Biochemist: How does an antibody grip a largely helical surface where greasy side chains sit among glutamines and charged residues? Covering the former risks taking water from the latter. Our target is a BolA family transcriptional regulator, and the binder is an Fv.

Target sequence: MATTPELIHGYISAGLECTHLDVKGDGHHFEAVIVSPAFAGKRPIQRHQIVYAALGDRMREEIHALSMKTLTPEEFGG

Starting Fv: VH: QVQLQESGAEVMKPGASVKISCKATGYTFTDYSIEWMKQRPGGGLEYIGEIDPKEGKTYYNEKFKGKATFTADTSSNTAYMQLSSLTSEDSAVYYCARLDGLEEYWGQGTTLTVSS VL: DIELTQSPATLSVTPGDSVSLSCRASQSVERYLHWYQQKSHEPPRLLIKYASTLASGIPSRFSGSGSGTDFTLSINSVETEDFGMYFCGQTDGEDMTFGGGTKLEIK

This is the structural model for those sequences.
Amino acid sequence: MATTPELIHGYISAGLECTHLDVKGDGHHFEAVIVSPAFAGKRPIQRHQIVYAALGDRMREEIHALSMKTLTPEEFGG
Amino acid sequence: QVQLQESGAEVMKPGASVKISCKATGYTFTDYSIEWMKQRPGGGLEYIGEIDPKEGKTYYNEKFKGKATFTADTSSNTAYMQLSSLTSEDSAVYYCARLDGLEEYWGQGTTLTVSS
Amino acid sequence: DIELTQSPATLSVTPGDSVSLSCRASQSVERYLHWYQQKSHEPPRLLIKYASTLASGIPSRFSGSGSGTDFTLSINSVETEDFGMYFCGQTDGEDMTFGGGTKLEIK
């Protein structure tokens, strides 16, 4: 099944409260900037786990090239 | 292709220090933390801690504070772990890993032997 | 620290048998529990992530179930290449922790 930036964006936004979410990619490599209050007090690996949980089982198995920047609203711009 | 290449095996005397390297290739080094693990012969894995190479921010398991020190060199895409005041309890295989929750990448392991 | 207790310590089976390995956490780790296979002189190999999701390249005879504190790795029709050590590991707590392992060996 082909994965798109729009599919990734949809799954993340449905499973995670985001104050900013940008997903780019070419169908094989994806980059995301994800801003959520849920990341407060969490180290990067914990933040990545929250995002991967929001992607759902089928997307987790198919996504292998997703670069993520996981920021709190404070870290993003206050 | 993501790869983590660790430095070679070390044989050290008690009281010495050692620095183990972990060279990352195949991805943007500053986008992911590097975790460090210890495994004694026949034993399970112990988490030592991690470094976020973007700003050099570190986190250490309390058990290893004062024993392990992490650094990262973003110009060479290499993470380092220094172990100080070595004892026989430090003899183990040490792994670096990138555990981002989607895919995991492990170094091949560095065997450290501490003996008189 | 969240303690992970694996049972049994050793599981002796004949190829073709189906088996289940247990991992119990001292407190809930939600679904942030992962299963690893490790063979002699190799780094761990991720089998199951997030309790039940098969990792890339892992055969479908492996499956995981559970959430919270009780987790199971199942191997349907064990093959000779499956013998070795199996660890659970959790990434919910401040410190990652791992179980002591289950050795899967030929009967």
């Amino acid at each position: 099944m082909a994965t798109t930036p729009e599919l990734i964006h949809g799954y993340i936004s449905a499973g995670l409260e985001c104050t900013h979410l940008d997903v780019k990619g070419d169908g094989h490599h994806f980059e995301a900037v994800i801003v959520s209050p849920a990341f407060a007090g969490k180290r990067p690996i914990q933040r990545h786990q929250i995002v991967y949980a929001a992607l759902g089982d089928r997307m987790r198995e198919e996504i292998h090239a997703l670069s993520m920047k996981t920021l709190t609203p404070e870290e993003f711009g206050g | 292709q993501v790869q983590l290449q660790e430095s070679g095996a070390e044989v050290m005397k008690p009281g010495a220090s050692v620095k183990i390297s972990c060279k990352a290739t195949g991805y943007t080094f500053t986008d992911y933390s590097i975790e460090w693990m210890k495994q004694r012969p026949g034993g399970g894995l112990e988490y030592i801690g991690e470094i976020d190479p973007k700003e050099g921010k570190t986190y250490y398991n309390e058990k290893f504070k004062g024993k392990a020190t992490f650094t990262a060199d973003t110009s060479s895409n290499t993470a380092y772990m220094q172990l100080s005041s070595l004892t026989s309890e430090d003899s183990a295989v040490y792994y670096c890993a990138r555990l981002d929750g989607l895919e995991e990448y492990w170094g091949q392991g560095t065997t450290l032997t501490v003996s008189s | 620290d969240i303690e992970l207790t694996q049972s049994p310590a050793t599981l002796s089976v004949t190829p073709g048998d189906s088996v289940s390995l247990s991992c119990r956490a001292s407190q809930s780790v939600e679904r942030y529990l992962h299963w690893y296979q490790q063979k002699s002189h190799e780094p761990p190999r991720l089998l199951i992530k997030y309790a039940s999701t098969l990792a890339s390249g892992i055969p479908s005879r492996f499956s995981g179930s559970g959430s919270g504190t009780d987790f199971t790795l199942s191997i349907n029709s064990v093959e000779t290449e499956d013998f070795g050590m199996y660890f659970c590991g959790q990434t919910d707590g401040e410190d990652m922790t791992f179980g002591g392992g289950t050795k899967l060996e030929i009967k």

Structural biologist: It needs both nonpolar contact and hydrogen-bond partners. All structures and binding effects here come from computation, not measurement. Numbering is sequential along each chain, not an antibody scheme. Binder residues carry VH or VL; the others are the target's.

Biochemist: Does VH D100Y with VL Y32R improve binding, or is it a liability?

Structural biologist: It's a large predicted liability. VH D100, in CDR-H3, grazes target H48 and Y52, while VL Y32, in CDR-L1, rests against Q49. The mutant cannot be placed reliably, and this pair alone can't tell us which change is responsible.

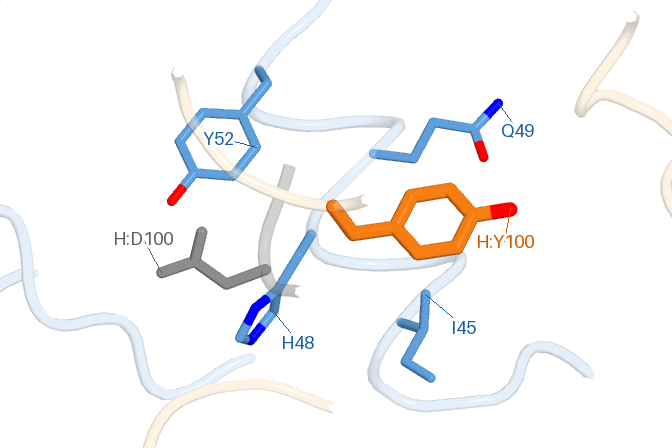
VH D100Y near target I45, H48, Q49 and Y52, with the old side chain gray, the new one orange and target residues blue. Throughout, dashed lines are the polar contacts of just the one model drawn; only those that persist from model to model count as bonds in the text.

Biochemist: Does the mutant with VH D52I and VL T53A bind less well than the running best?

Structural biologist: No, about as well in the prediction, so we keep the starting design. In CDR-H2, isoleucine makes fuller contact with target P44 than aspartate does. In CDR-L2, alanine loses threonine's hydrogen bond to D57 and only brushes Y52 and R60. The pose moves, and VH D31 gains a salt bridge to K69. Gains and losses may cancel.

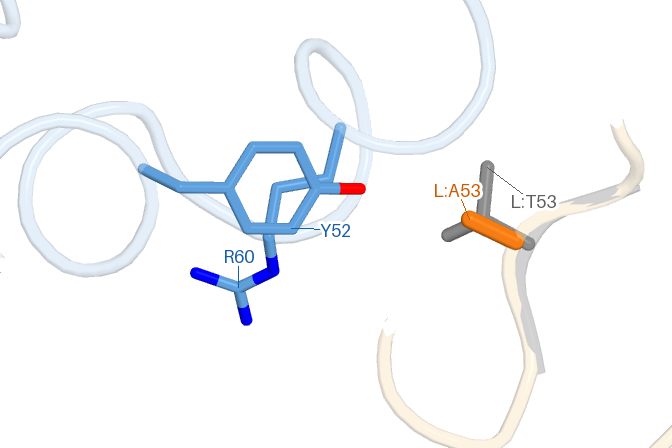
VL T53A near target Y52 and R60, with the old binder laid onto the new pose.

Biochemist: Does VL Y32R alone favour binding or disfavour it?

Structural biologist: It strongly disfavours predicted binding. The ring that lies against target Q49 becomes a flexible, charged chain, probably a poorer cover for the helix, and no reliable pose emerges. This change could explain the first mutant by itself, leaving VH D100Y unjudged.

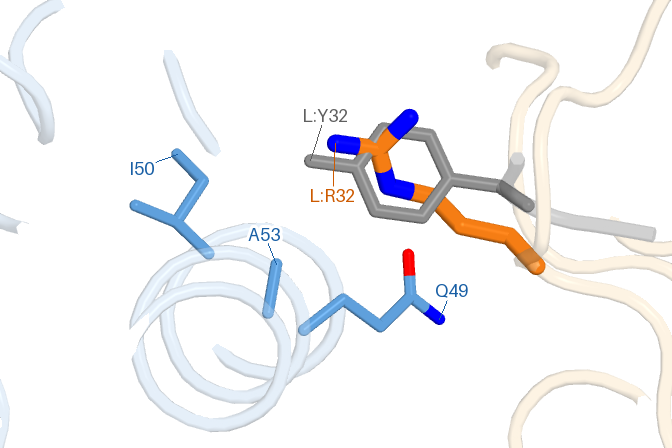
VL Y32R near target Q49, I50 and A53.

Biochemist: Would VH G101D with VL E94D likely compromise the hold on the target?

Structural biologist: Unlikely; the hold is predicted to tighten, and both changes enter the running best. In CDR-L3, VL D94 keeps the backbone hydrogen bond to target R43 and adds a hydrogen bond to Q46, perhaps because the shorter acid fits there better. VH D101 only skims Y52, as glycine does, and VH L102 loses contact with H64. Neither change can take sole credit.

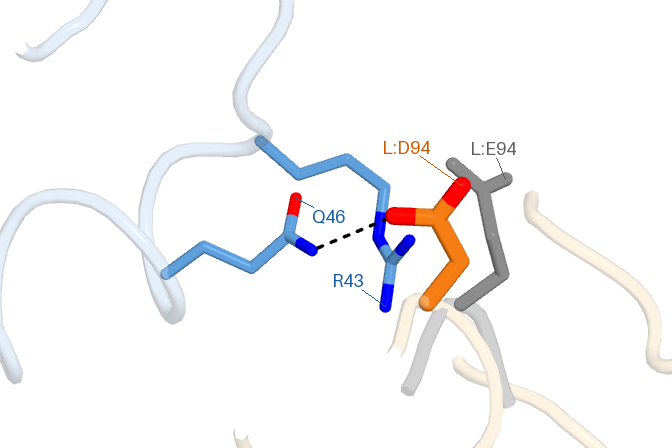
VL E94D near target R43 and Q46.

Biochemist: Should I prioritize VL T91F with VL D94E?

Structural biologist: No, predicted binding falls sharply. VL T91, in CDR-L3, hydrogen bonds to target Q49, and VL D94 to R43 and Q46, but the mutant has no trustworthy pose. The starting design accommodates the glutamate, so I suspect the bulky phenylalanine, which lacks threonine's hydroxyl, though it isn't isolated.

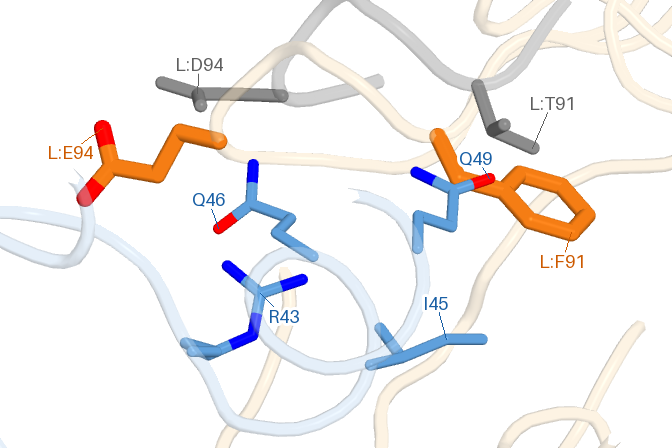
VL T91F and VL D94E near target R43, I45, Q46 and Q49.

Biochemist: Categorise VH Y59L: affinity-enhancing, affinity-reducing or affinity-neutral.

Structural biologist: Strongly affinity-reducing, as modelled. This CDR-H2 tyrosine lies against target R43, and with leucine the binder's placement becomes uncertain. An aromatic face can accommodate arginine's flat, charged end in a way that leucine probably cannot.

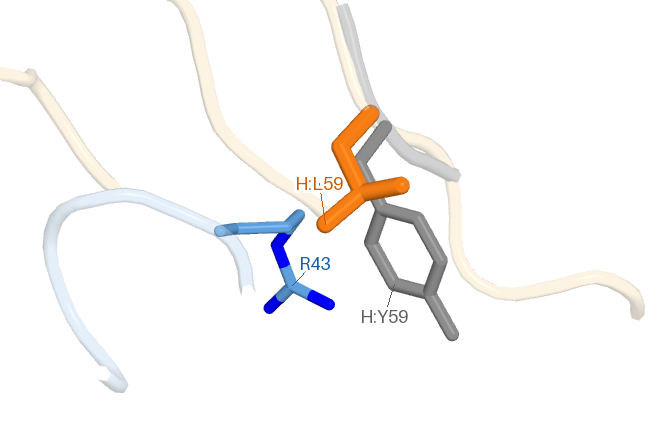
VH Y59L near target R43, with the mutant laid onto the earlier design's pose.

Biochemist: Is VL Y50G an improvement or a liability?

Structural biologist: A large liability, by prediction. The CDR-L2 tyrosine covers target Q49 and Y52, whereas glycine merely grazes R60. The binder shifts, VL T53 loses its hydrogen bond to D57, and VH K54 comes near the like-charged K69. Removing the side chain probably leaves a gap that a new salt bridge from VL R31 to D57 cannot offset.

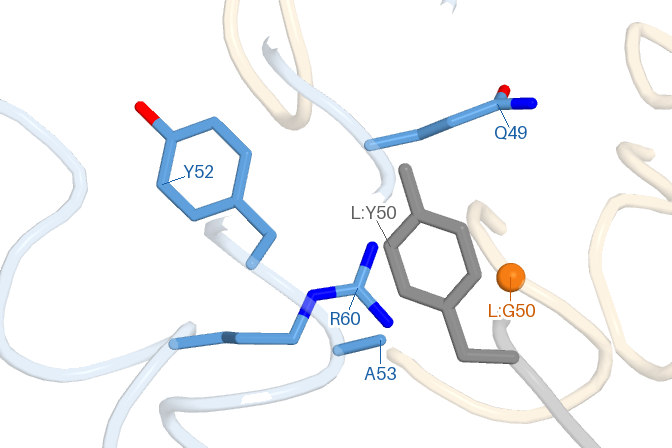
VL Y50G near target Q49, Y52, A53 and R60.

Biochemist: Does VL D94W bind less well than the running best?

Structural biologist: Yes, it is expected to bind far less well. The aspartate residue hydrogen bonds to target R43 and Q46, while the tryptophan mutant finds no dependable pose. A big indole probably suits this polar spot less than either acid.

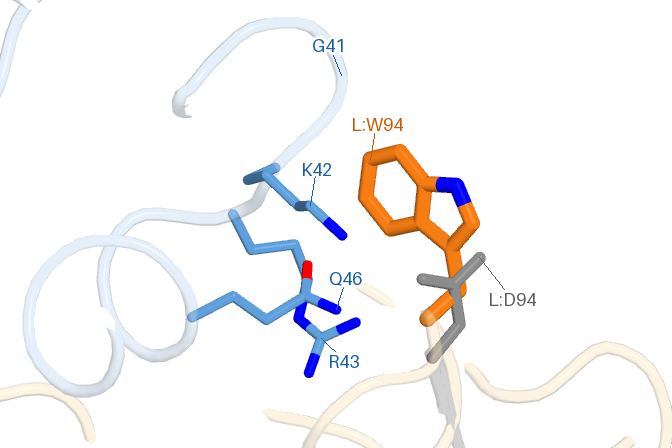
VL D94W near target G41, K42, R43 and Q46.

Biochemist: Is binding favoured or disfavoured by VH E35Y?

Structural biologist: Disfavoured, the prediction says. This CDR-H1 glutamate hardly reaches target I45, and tyrosine only brushes P44 and I45. The pose shifts: VH D100 leaves I45 and now bonds to H48 through backbone, VL Y32 leaves A53, and VL R31 nears the like-charged R60. Despite a new salt bridge from VH D31 to K69, the extra bulk seems to unsettle the fit.

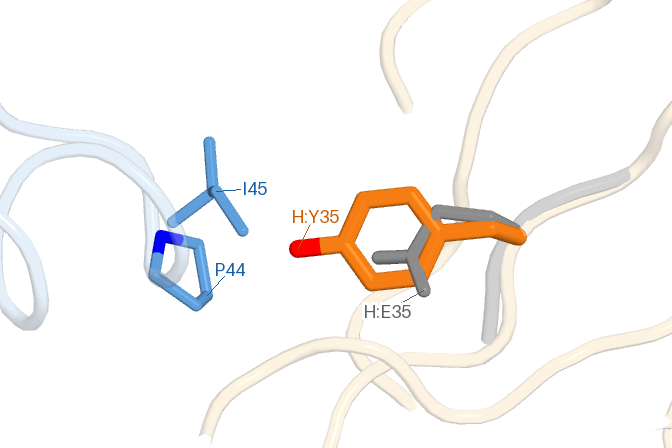
VH E35Y near target P44 and I45, with the old binder laid onto the new pose.

Biochemist: Would VH L99V likely compromise the hold?

Structural biologist: Yes, the predicted hold weakens. Either residue, in CDR-H3, makes only glancing contact with target I45, yet the binder moves. VH D100 switches to a backbone bond with H48, VL Y32 loses A53, VL T53 loses D57, and VL R31 approaches R60. Leucine may support the loop's shape, since its direct contact explains little.

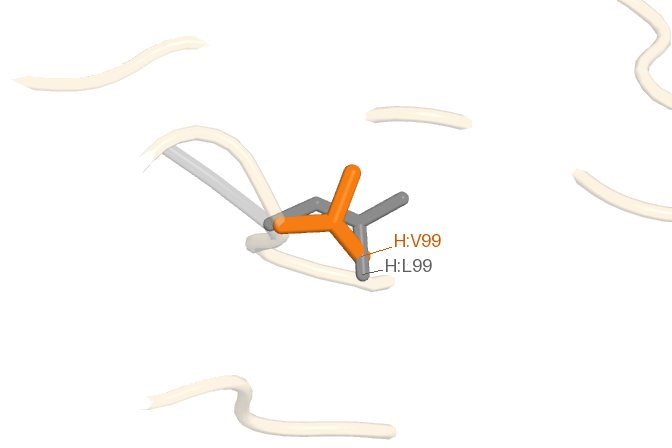
VH L99V, with the old binder laid onto the new pose and no target residue close enough to draw.

Biochemist: Should I prioritize VL T91N?

Structural biologist: No, computed binding falls. Threonine bonds to target Q49 through both side chain and backbone. Asparagine keeps the backbone link, adds another to Q46 and hydrogen bonds to R43. But VL D94 loses its bond to Q46, and VL T53 loses D57 and R60. The new bonds apparently displace a better arrangement.

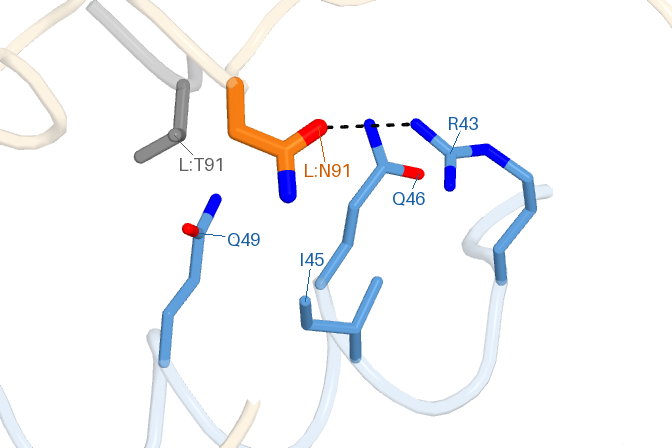
VL T91N near target R43, I45, Q46 and Q49.

Biochemist: How would you categorise VL Y50L for affinity?

Structural biologist: Affinity-enhancing in the prediction, and it joins the running best. Leucine gives up tyrosine's contact with target Q49 but still lies against Y52. Set beside glycine, that suggests the position needs nonpolar bulk against Y52, though not a ring. The contacts don't show why leucine surpasses tyrosine.

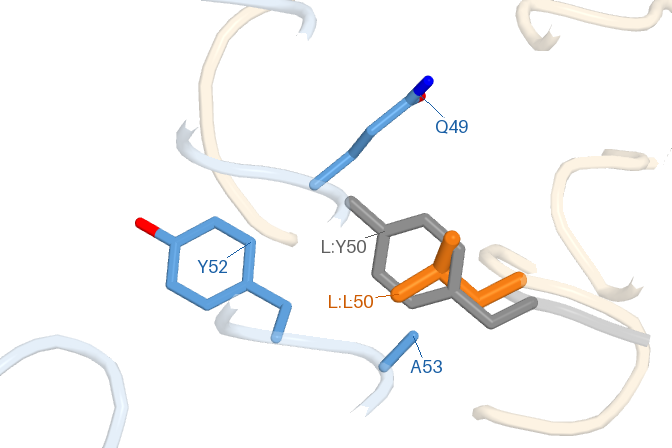
VL Y50L near target Q49, Y52 and A53.

Biochemist: Does VH L102D with VL T91Y improve binding, or is it a liability?

Structural biologist: A severe predicted liability. The mutant has no credible pose. One change puts a charge where a CDR-H3 leucine meets target Y52; the other puts a large ring where threonine bonds to Q49. Either could be responsible.

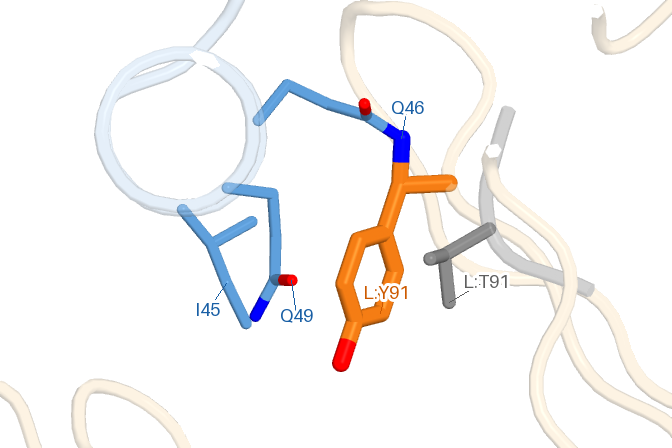
VL T91Y near target I45, Q46 and Q49.

Biochemist: Does VH Y59D with VL L50I bind less well than the running best?

Structural biologist: Yes, far less well, as modelled. Aspartate trades the ring's contact with target R43 for a salt bridge, and isoleucine touches Q49 and A53 as well as Y52. VL D92 and VL G93 gain backbone bonds to Q46, while VL D94 loses its bond there. The VH Y59L result makes me suspect the missing ring, but isoleucine may contribute.

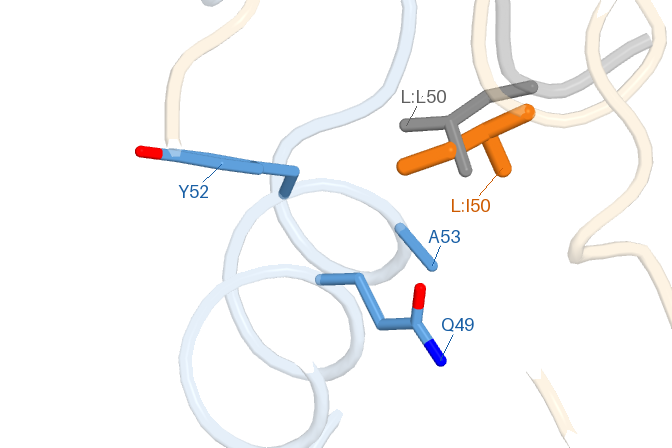
VL L50I near target Q49, Y52 and A53.

Biochemist: Does VH L99V with VL Y32M favour binding or disfavour it?

Structural biologist: It heavily disfavours it in the prediction. In the running best, VL Y32 spans target Q49, I50 and A53, and VH L99 skims I45; the mutant can't be positioned with confidence. Valine is already unfavourable alone, and flexible methionine may be a poor substitute for the ring.

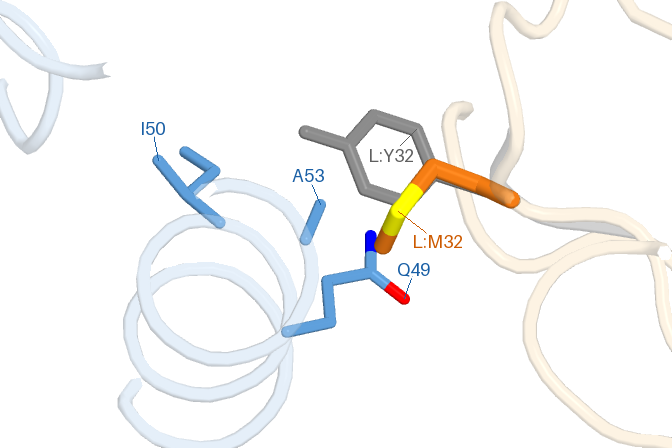
VL Y32M near target Q49, I50 and A53, with the mutant laid onto the earlier design's pose.

Biochemist: Would VL Y32L with VL T91N likely compromise the hold?

Structural biologist: Yes, a large loss is predicted. Leucine retains target Q49 and I50 but misses A53. Asparagine bonds to R43 and Q46 instead of Q49. The pose shifts, parting VL D94 from Q46 and VL T53 from R60. Asparagine alone is unfavourable, and the smaller leucine may add to the cost.

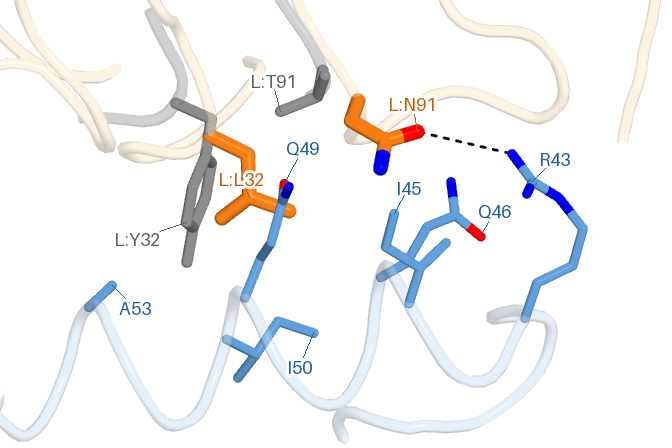
VL Y32L and VL T91N near target R43, I45, Q46, Q49, I50 and A53.

Biochemist: Should I prioritize VL M96N?

Structural biologist: No, expected binding drops steeply. This CDR-L3 methionine lightly touches target I45, whereas asparagine hydrogen bonds to R43. VL T91 and VL G93 gain backbone bonds to Q46, but VL D94 again loses its own. A polar group here may disturb the loop's fit.

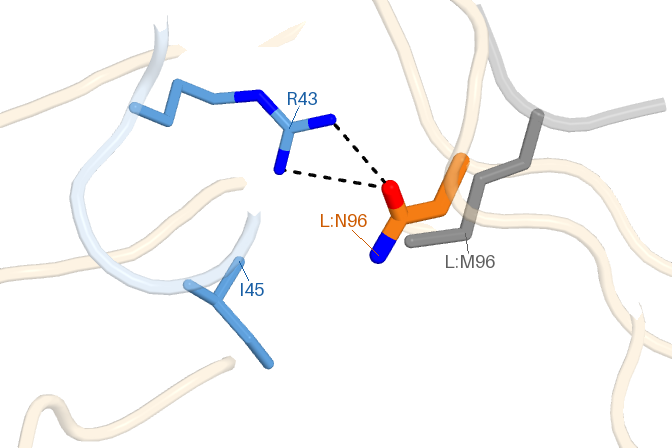
VL M96N near target R43 and I45.

Biochemist: Which design comes out best overall?

Structural biologist: The one carrying VH G101D, VL E94D and VL Y50L. It is predicted to bind far better than the start, with moderate confidence in the interface.

Final Fv: VH: QVQLQESGAEVMKPGASVKISCKATGYTFTDYSIEWMKQRPGGGLEYIGEIDPKEGKTYYNEKFKGKATFTADTSSNTAYMQLSSLTSEDSAVYYCARLDDLEEYWGQGTTLTVSS VL: DIELTQSPATLSVTPGDSVSLSCRASQSVERYLHWYQQKSHEPPRLLIKLASTLASGIPSRFSGSGSGTDFTLSINSVETEDFGMYFCGQTDGDDMTFGGGTKLEIK

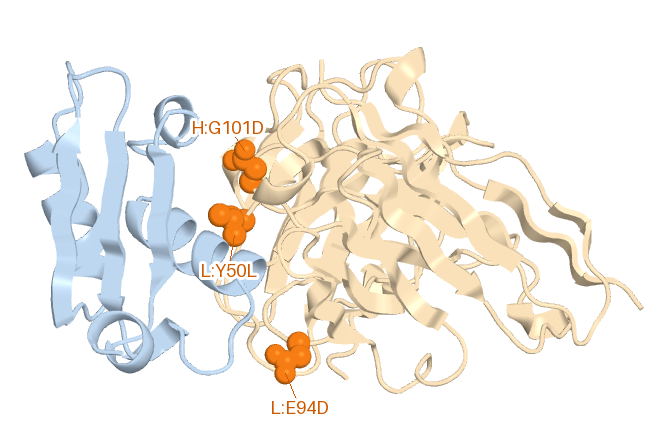
The whole final complex, with the target pale blue, the binder pale orange and side chains that differ from the start as orange spheres.

Biochemist: So what does this target want from a binder?

Structural biologist: The predictions favour an aromatic ring at VH 59 against target R43, alongside a salt bridge from VH E50 and a hydrogen bond from framework VH Y47. They favour leucines at VL 50 and VH 102 against Y52, and tyrosine at VL 32 across Q49, I50 and A53. Small polar residues supply the hydrogen bonds: VL T91 to Q49, VL D94 to R43 and Q46, and VH D100 to H48. Some of these, notably the two VH residues 100 and 102, are never changed alone, so their requirements are less certain.

Avoid large rings at VL 91, VL 94 and VH 35, arginine at VL 32, and glycine at VL 50. Keep VH L99 and VL M96, however slight their contacts look. And be wary of new hydrogen bonds that displace existing ones: every posed mutant that loses the bond from VL D94 to Q46 is predicted to bind less well.